Nanobody designs against an Azoarcus anti-anti-sigma factor

A phenylalanine on one helix of the target, an anti-anti-sigma factor from Azoarcus, lay at the center of the site addressed by this 113-residue nanobody. All structures and outcomes described here were computed, and none was measured experimentally.

Target sequence: MSHPADTDQPDAEDRLRVALTGDVDIYAAETLKAQLLDQLLRTRVLELDLAEVSLIDTAGMQILVLLKRTAEREGRELRLSQHSATAAEAIQFLGLGPFFGDPLPIQPQWT

Starting nanobody sequence: QVQLQESGGGLVQAGGSLRLSCAASGNTFGIDVMGWYRQAPGKEREFVAAINRGGITFYADSVKGRFTISRDNAKNTVYLQMNSLKPEDTAVYYCASFPRPYWGQGTQVTVSS

The two are predicted to dock like this:
């Protein structure tokens, strides 16, 4: 019998680090979504380095939300790191800090 | 300059509903997202819901399935329909905007048991 068991031997790499750069927005959304979902499903941990994100709109944020939900559903892990000020502010305003669970470099100014 | 004005707060029994409105006046150029925060006595202000100009919505986990945010772009107004209200929803509700951060004065919502 050659049926592979999902819990015994995952087919993914242990960890993959991907830098997001420039504008994470509606214009990049379809291509970026397809790429990042594929990479997420091929690894146990996907780390997204956000240091070079110059803009993220709500379409870009929806991709990150989708990745996080997919990771949880598939028994994988998404980590966000090195947040640019722009990325951190967008996450904080939309109340997504607790949802992602990663440390943010900026405290909310409205507290 | 932009002013945000909340309305629709009040006293309601648990299980009841309220609808909040937030009207934006002035020059709203550069504002994309509008949303709601709330603050209960002795607690930190917390995110409730947000909506962008295109109608994409975000919700705190504590309100998903009970609250619905919507907007009318022609009126520069955002609405929060709050159903199945619980005493834990008692707070001052603030309207806010992003990326140009304006805040309203708040409207009280009180949910009695």
């Amino acid at each position: 019998m050659s049926h592979p068991a999902d819990t015994d031997q995952p087919d993914a790499e242990d960890r993959l680090r991907v830098a997001l750069t420039g504008d994470v927005d509606i214009y990049a959304a379809e291509t970026l979504k397809a790429q990042l979902l594929d990479q997420l499903l091929r690894t146990r941990v996907l780390e997204l380095d956000l240091a070079e994100v110059s803009l993220i709109d709500t379409a870009g944020m929806q991709i990150l939300v989708l990745l996080k939900r997919t990771a949880e559903r598939e028994g994988r892990e998404l980590r966000l790191s090195q947040h640019s000020a722009t990325a951190a502010e967008a996450i904080q305003f939309l109340g997504l800090g607790p949802f992602f669970g990663d440390p943010l470099p900026i405290q909310p100014q409205w507290t | 300059q932009v002013q945000l004005q909340e309305s629709g707060g009040g006293l309601v029994q648990a299980g009841g509903s309220l609808r909040l409105s937030c009207a934006a006046s002035g020059n709203t150029f550069g504002i994309d997202v509008m949303g709601w925060y709330r603050q209960a006595p002795g607690k930190e202000r917390e995110f409730v819901a947000a909506i962008n100009r295109g109608g994409i919505t975000f919700y705190a986990d504590s309100v998903k399935g009970r609250f619905t945010i919507s907007r009318d772009n022609a009126k520069n107004t955002v609405y929060l329909q709050m159903n199945s209200l619980k005493p834990e929803d008692t707070a001052v509700y603030y309207c806010a905007s992003f990326p140009r951060p304006y805040w309203g004065q708040g409207t009280q919502v009180t949910v009695s048991s």

Residues were numbered sequentially along each chain, without an antibody numbering scheme. In the starting model, binder Val33, Ala96 and Phe98 surrounded that phenylalanine, target Phe93, and binder Tyr37 hydrogen-bonded to its backbone. Binder Phe47 and Phe58 covered target Leu94, while the second binding loop, CDR2, reached target Thr58 and Gln62. Each design was built on and compared with the best one so far, called the baseline.

The first design changed binder Ala50 to Val and Ile56 to Phe, both in CDR2, and its predicted grip on the target was looser than before. Ala50 had grazed target Leu94, and Ile56 had rested on target Gln62. The variant could not be placed reliably, so crowding by either larger side chain remained only a possibility.

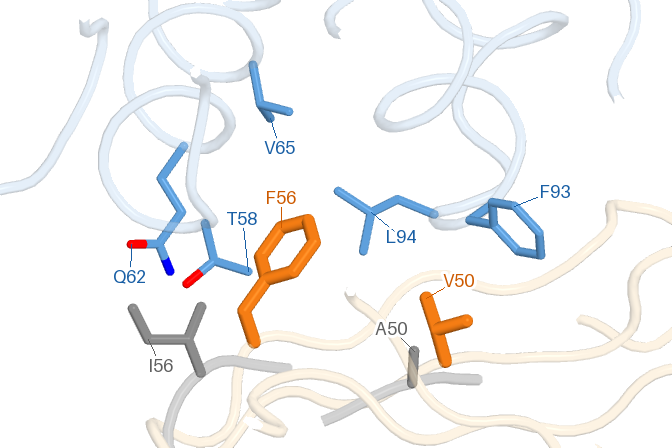
Binder Ala50 to Val and Ile56 to Phe near target Gln62 and Leu94, with old side chains gray, new ones orange and target residues blue. Here and below, any dashes link polar atoms that lie close in one sampled model; the text follows the consensus of the predictions, so the two can differ.

With binder Val33 to Trp in CDR1 and Phe58 to Lys in CDR2, predicted recognition of the target deteriorated. Val33 had contacted target Phe93, and Phe58 had covered target Thr58, Gln62, Leu94 and Leu96. No dependable complex emerged. Either a bulky ring beside Phe93 or a charge against the leucines could have been responsible.

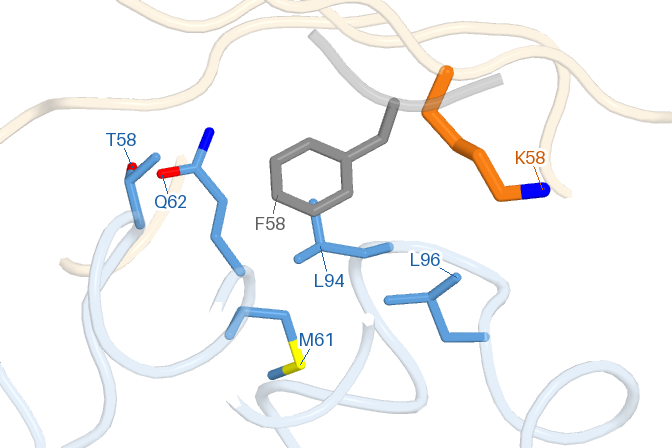
Binder Phe58 to Lys with target Thr58, Gln62, Leu94 and Leu96.

For the binder carrying Ser97 to Ile and Phe98 to Leu in CDR3, modelled association was disfavored relative to the baseline. Ser97 had only skimmed target Phe93, whereas Phe98 had lain across target Glu89, Ala90 and Phe93. Leucine may have covered that helix less fully, but the position of the variant was uncertain and the substitutions were not separated.

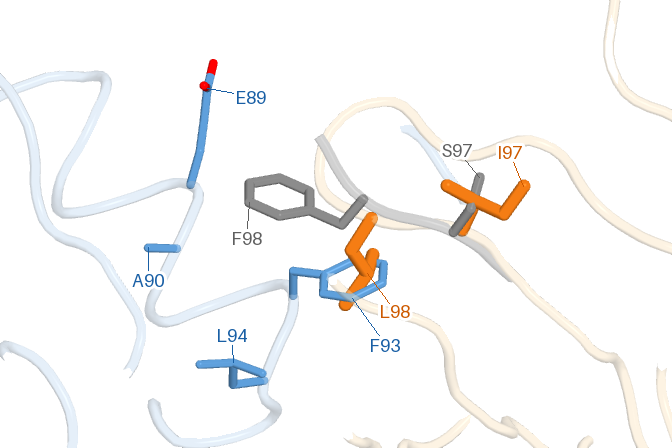
Binder Ser97 to Ile and Phe98 to Leu, overlaid on the earlier pose, with target Glu89, Ala90 and Phe93.

Binder Ala96 to Ile, alone in CDR3, was predicted to bind worse. The alanine methyl group had sat against target Phe93, and isoleucine gave no trustworthy binding mode. The baseline arrangement probably left too little room there for a branched side chain.

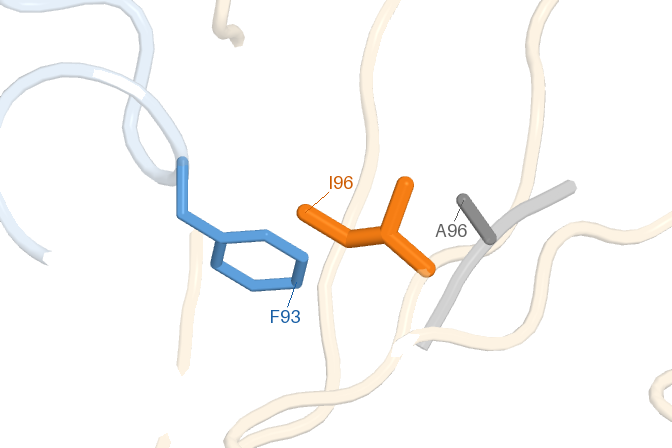
Binder Ala96 to Ile beside target Phe93.

Binder Val33 to Phe with Ala50 to Met disfavored binding in the model. The original residues had faced target Phe93 and Leu94, respectively. Enlarging both may have overfilled the space around this pair, although no reliable structure was available to show it. The starting sequence remained the baseline.

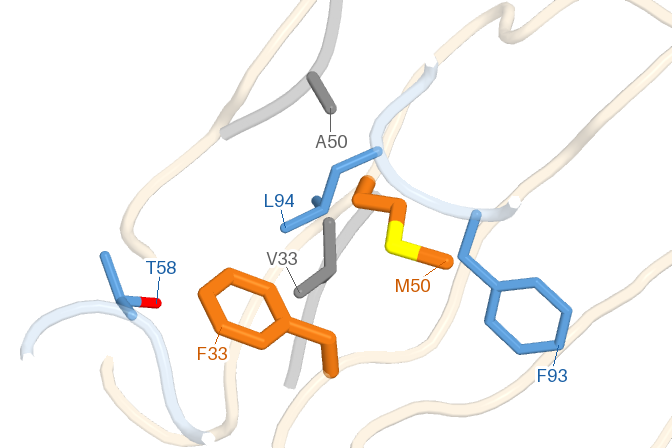
Binder Val33 to Phe and Ala50 to Met with target Thr58, Phe93 and Leu94.

The variant with binder Asp32 to Arg in CDR1 had a tighter predicted grip. Asp32 had made only marginal contact with target Thr58. Arginine formed salt bridges with target Asp23 and Asp25 and lay against target Leu55, suggesting that a long, positive side chain suited these acidic loops. Binder Val33 and Asn52 also engaged target Asp57, and the binder Ile56 backbone hydrogen-bonded to target Thr58, although binder Phe47 left target Gly95 and Asn52 no longer packed against Thr58. This design became the baseline.

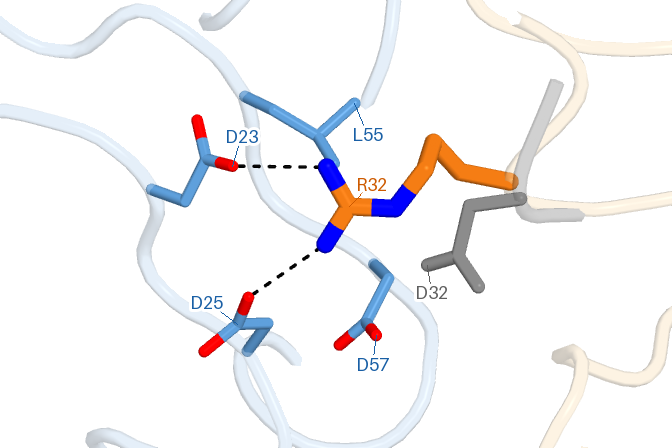
Binder Asp32 to Arg, with the old binder overlaid on the new pose, near target Asp23, Asp25, Leu55 and Asp57.

When binder Val33 to Met was combined with Pro101 to Trp in CDR3, predicted recognition improved greatly. Methionine kept the contacts of valine with target Asp57 and Phe93 and extended to target Thr58 and Leu94. Pro101 had lacked a stable partner, whereas tryptophan lay against target Gln92, Phe93 and Gln109. Binder Phe47 regained target Gly95 and Phe98 reached target Thr86, while binder Phe58 lost target Gln62 and Pro99 loosened from target Leu55. Fuller burial of Phe93 and its neighbors was a likely explanation, and both substitutions were carried forward.

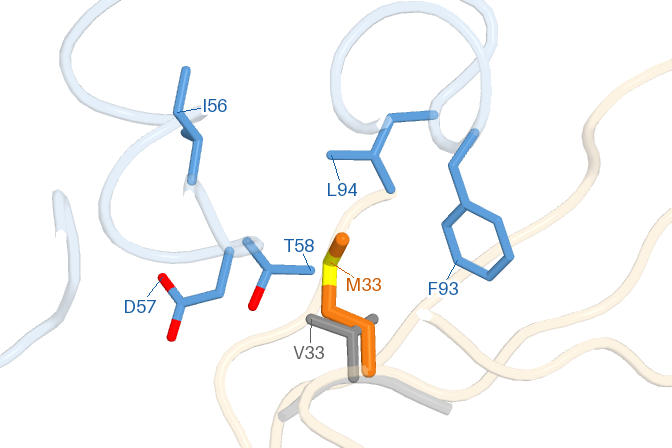
Binder Val33 to Met with target Asp57, Thr58, Phe93 and Leu94.

For the binder carrying Phe58 to Leu, modelled association was on par with the baseline. Leucine retained target Thr58 and Leu94 but exchanged target Val65 and Leu96 for Met61 and Gln62. This patch apparently accepted an aliphatic side chain as readily as an aromatic one. The baseline was unchanged.

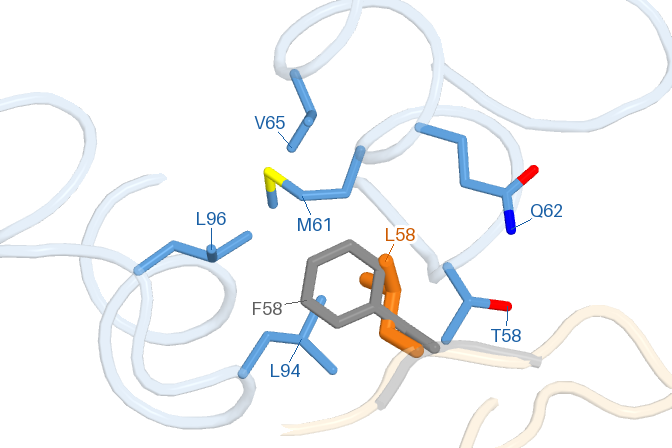
Binder Phe58 to Leu among target Thr58, Met61, Gln62, Val65, Leu94 and Leu96.

Binder Ala50 to Asn with Ser97 to Pro was predicted to bind far worse. Ala50 had lightly touched target Thr58, Phe93 and Leu94, and Ser97 had brushed Phe93. The variant found no convincing position on the target. A polar amide in a greasy space or a backbone distorted by proline could each have accounted for this.

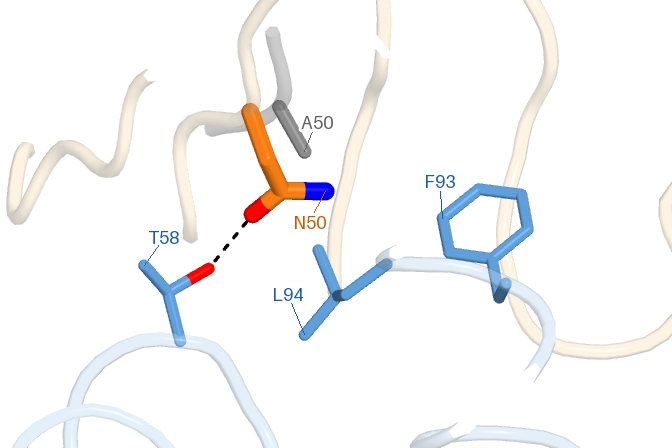
Binder Ala50 to Asn with target Thr58, Phe93 and Leu94.

Binder Gly35 to Glu, at the end of CDR1, strongly disfavored binding in the model. Glycine had been just within reach of target Phe93, and glutamate yielded no reliable complex. It presumably put both bulk and charge where the target ring needed to sit.

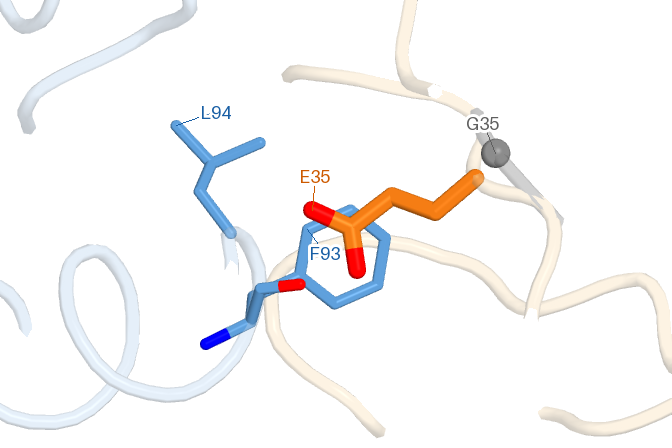
Binder Gly35 to Glu, overlaid on the earlier pose, with target Phe93 and Leu94.

The variant with binder Gly35 to Tyr had a far looser predicted grip. It too could not be placed with confidence. Because an acidic and a neutral aromatic residue fared alike, size was the simpler explanation: glycine probably mattered for the room it left for target Phe93.

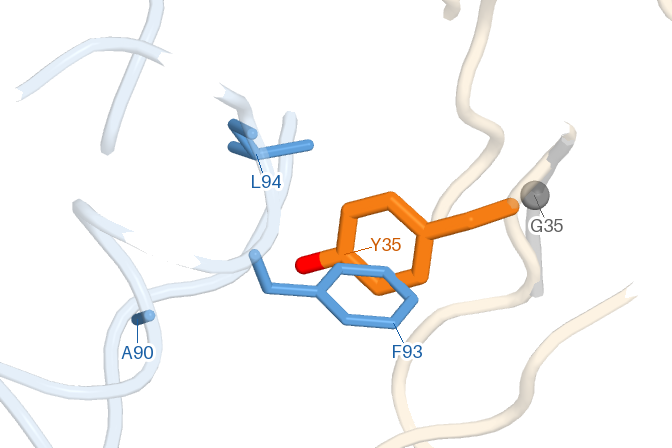
Binder Gly35 to Tyr, overlaid on the earlier pose, with target Ala90, Phe93 and Leu94.

With binder Ser97 to Val and Pro99 to Asn, predicted recognition deteriorated sharply. Valine grazed target Phe93 as serine had, and position 99 traded a faint contact with target Leu55 for faint ones with target Thr86 and Glu89. Binder Phe98 lost Thr86. These small shifts did not explain so large an effect, although the shape or rigidity of CDR3 may have changed.

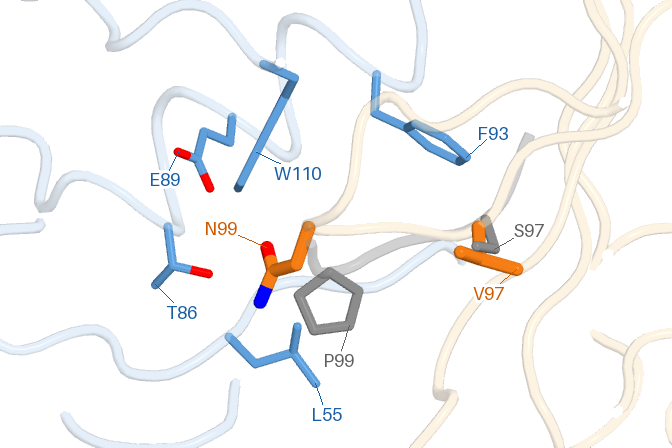
Binder Ser97 to Val and Pro99 to Asn with target Leu55, Thr86, Glu89 and Phe93.

For the binder carrying Phe58 to Leu and Arg100 to Pro, modelled association was favored over the baseline. Leu58 again met target Thr58, Met61, Gln62 and Leu94. Neither residue at CDR3 position 100 contacted the target consistently, but neighboring Pro99 now settled against target Leu55. Since Leu58 alone had been neutral, the gain probably came from Pro100 or from the combination, perhaps through a stiffer loop. Both substitutions entered the baseline.

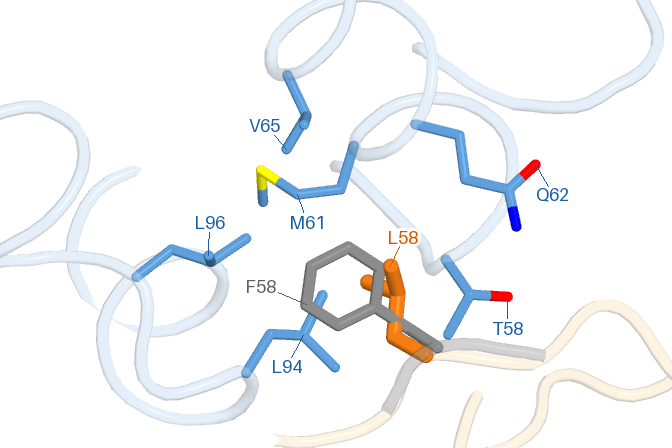
Binder Phe58 to Leu with target Thr58, Met61, Gln62 and Leu94.

Binder Arg32 to Asp with Thr57 to Tyr in CDR2 was predicted to bind far worse. The salt bridges to target Asp23 and Asp25 disappeared, and the new aspartate lay near the like charge of target Asp57. Tyrosine preserved the backbone hydrogen bond from binder position 57 to target Gln62. The charge reversal was therefore the likelier cause, though tyrosine was not tested alone.

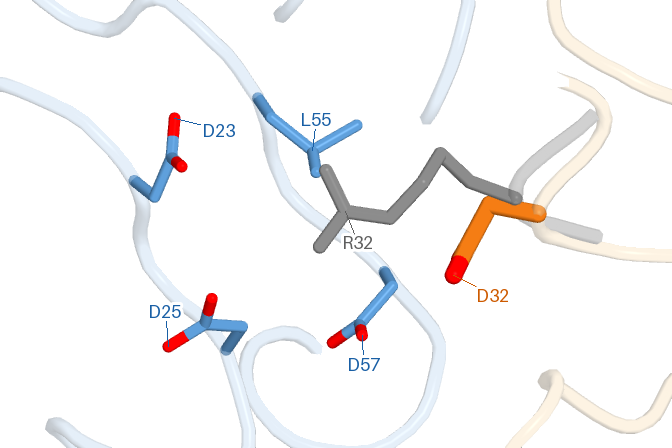
Binder Arg32 to Asp with target Asp23, Asp25, Leu55 and Asp57.

Binder Phe29 to Tyr in CDR1 had a neutral influence on predicted binding. Neither ring made lasting contact with the target, so the added hydroxyl apparently had no partner there. The substitution was not retained.

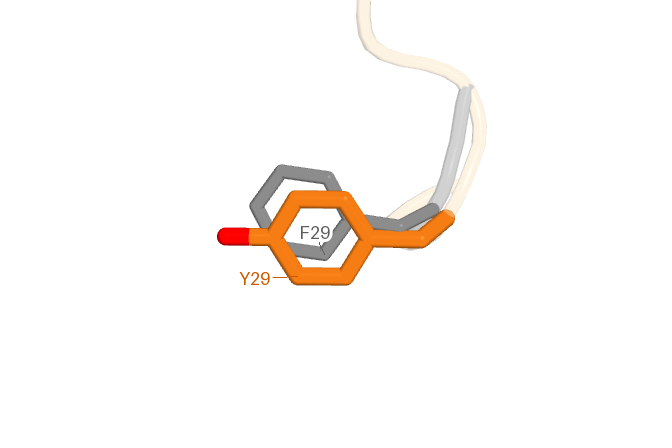
Binder Phe29 to Tyr, with no target residue near enough to be drawn.

The variant with binder Leu58 to Asp and Ala96 to Ile had a far looser predicted grip. The binder adopted a different pose, in which Asp58 had left the patch around target Met61 and Leu94 and only skimmed target Ile26 and Ala59. Ile96 still contacted target Phe93. A charge on the hydrophobic patch was plausibly costly, but Ile96 had already been unfavorable alone and may have contributed.

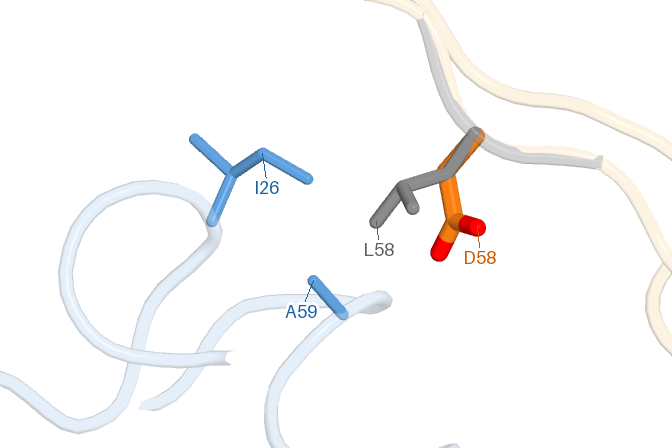
Binder Leu58 to Asp, with the old binder overlaid on the new pose, near target Ile26 and Ala59.

With binder Arg32 to Asp and Ile56 to Thr, predicted recognition deteriorated greatly. Threonine reproduced the contacts of isoleucine with target Thr58 and Ala59, including the backbone hydrogen bond. Asp32 stayed against target Leu55 but lost both salt bridges and again approached target Asp57, and binder Pro99 slipped from Leu55. The evidence pointed mainly to position 32, without clearing threonine.

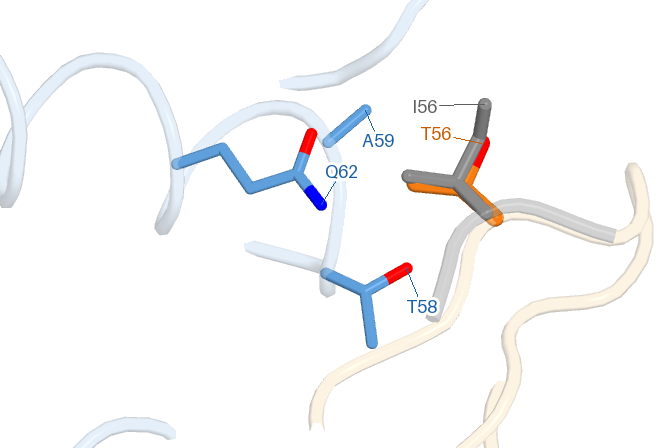
Binder Ile56 to Thr with target Thr58, Ala59 and Gln62.

For the binder carrying Met33 to Val, modelled association was disfavored relative to the baseline. Valine kept target Asp57 and Phe93 but no longer reached target Thr58 or Leu94. This reversion showed that methionine contributed on its own, probably through its length. The loss was smaller than the earlier joint gain, hinting that binder Trp101 had also helped.

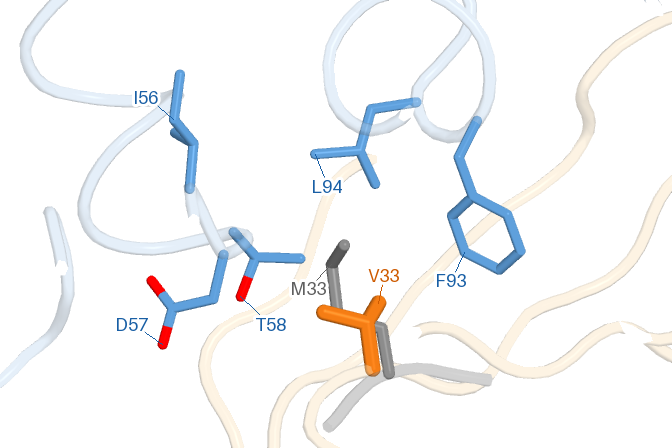
Binder Met33 to Val with target Asp57, Thr58, Phe93 and Leu94.

Binder Thr28 to Ile in CDR1 made no appreciable difference to predicted binding. Neither side chain engaged the target steadily, so the added hydrophobic surface presumably went unused. The baseline was kept.

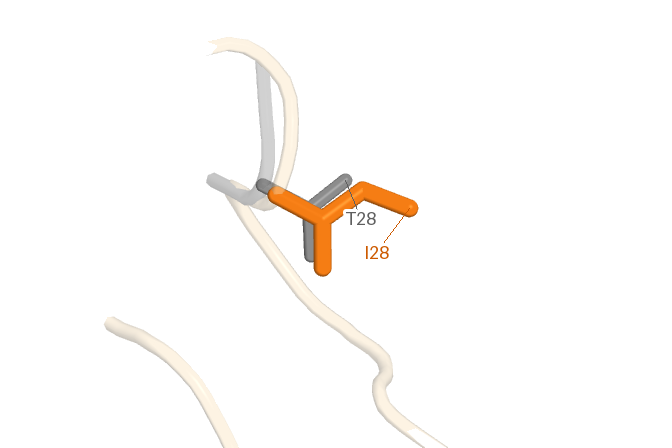
Binder Thr28 to Ile, with no target residue in drawing range.

The best design overall carried Asp32 to Arg, Val33 to Met, Phe58 to Leu, Arg100 to Pro and Pro101 to Trp. It was predicted to bind far better than the starting nanobody, and its interface was modelled with confidence.

Final nanobody sequence: QVQLQESGGGLVQAGGSLRLSCAASGNTFGIRMMGWYRQAPGKEREFVAAINRGGITLYADSVKGRFTISRDNAKNTVYLQMNSLKPEDTAVYYCASFPPWYWGQGTQVTVSS

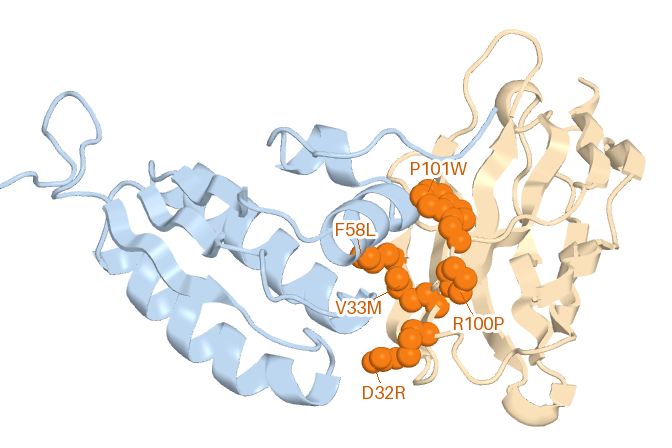
The final complex, with the target pale blue, the binder pale orange and side chains that differ from the start as orange spheres.

The predictions favored a binder that enclosed target Phe93 and Leu94 without crowding them. Binder Met33, Tyr37, Phe47, Phe98 and Trp101 formed that enclosure, with a long, flexible side chain preferred at 33 and small ones at 35 and 96. They also favored arginine at binder position 32, facing target Asp23 and Asp25, and leucine or phenylalanine at 58, over target Thr58 and Leu94. Binder Asn52 and the backbone of residues 56 and 57 supplied hydrogen bonds to target Asp57, Thr58 and Gln62, while prolines at binder 99 and 100 appeared to support CDR3.

The clearest features to avoid were an acid at binder position 32 and added bulk at 35 or 96. Aromatic rings at 33, charges at 58 and replacements of Ala50 or Ser97 also accompanied weaker predicted binding, but only in paired substitutions. The changes tried at binder positions 28 and 29, away from the target, offered no predicted benefit.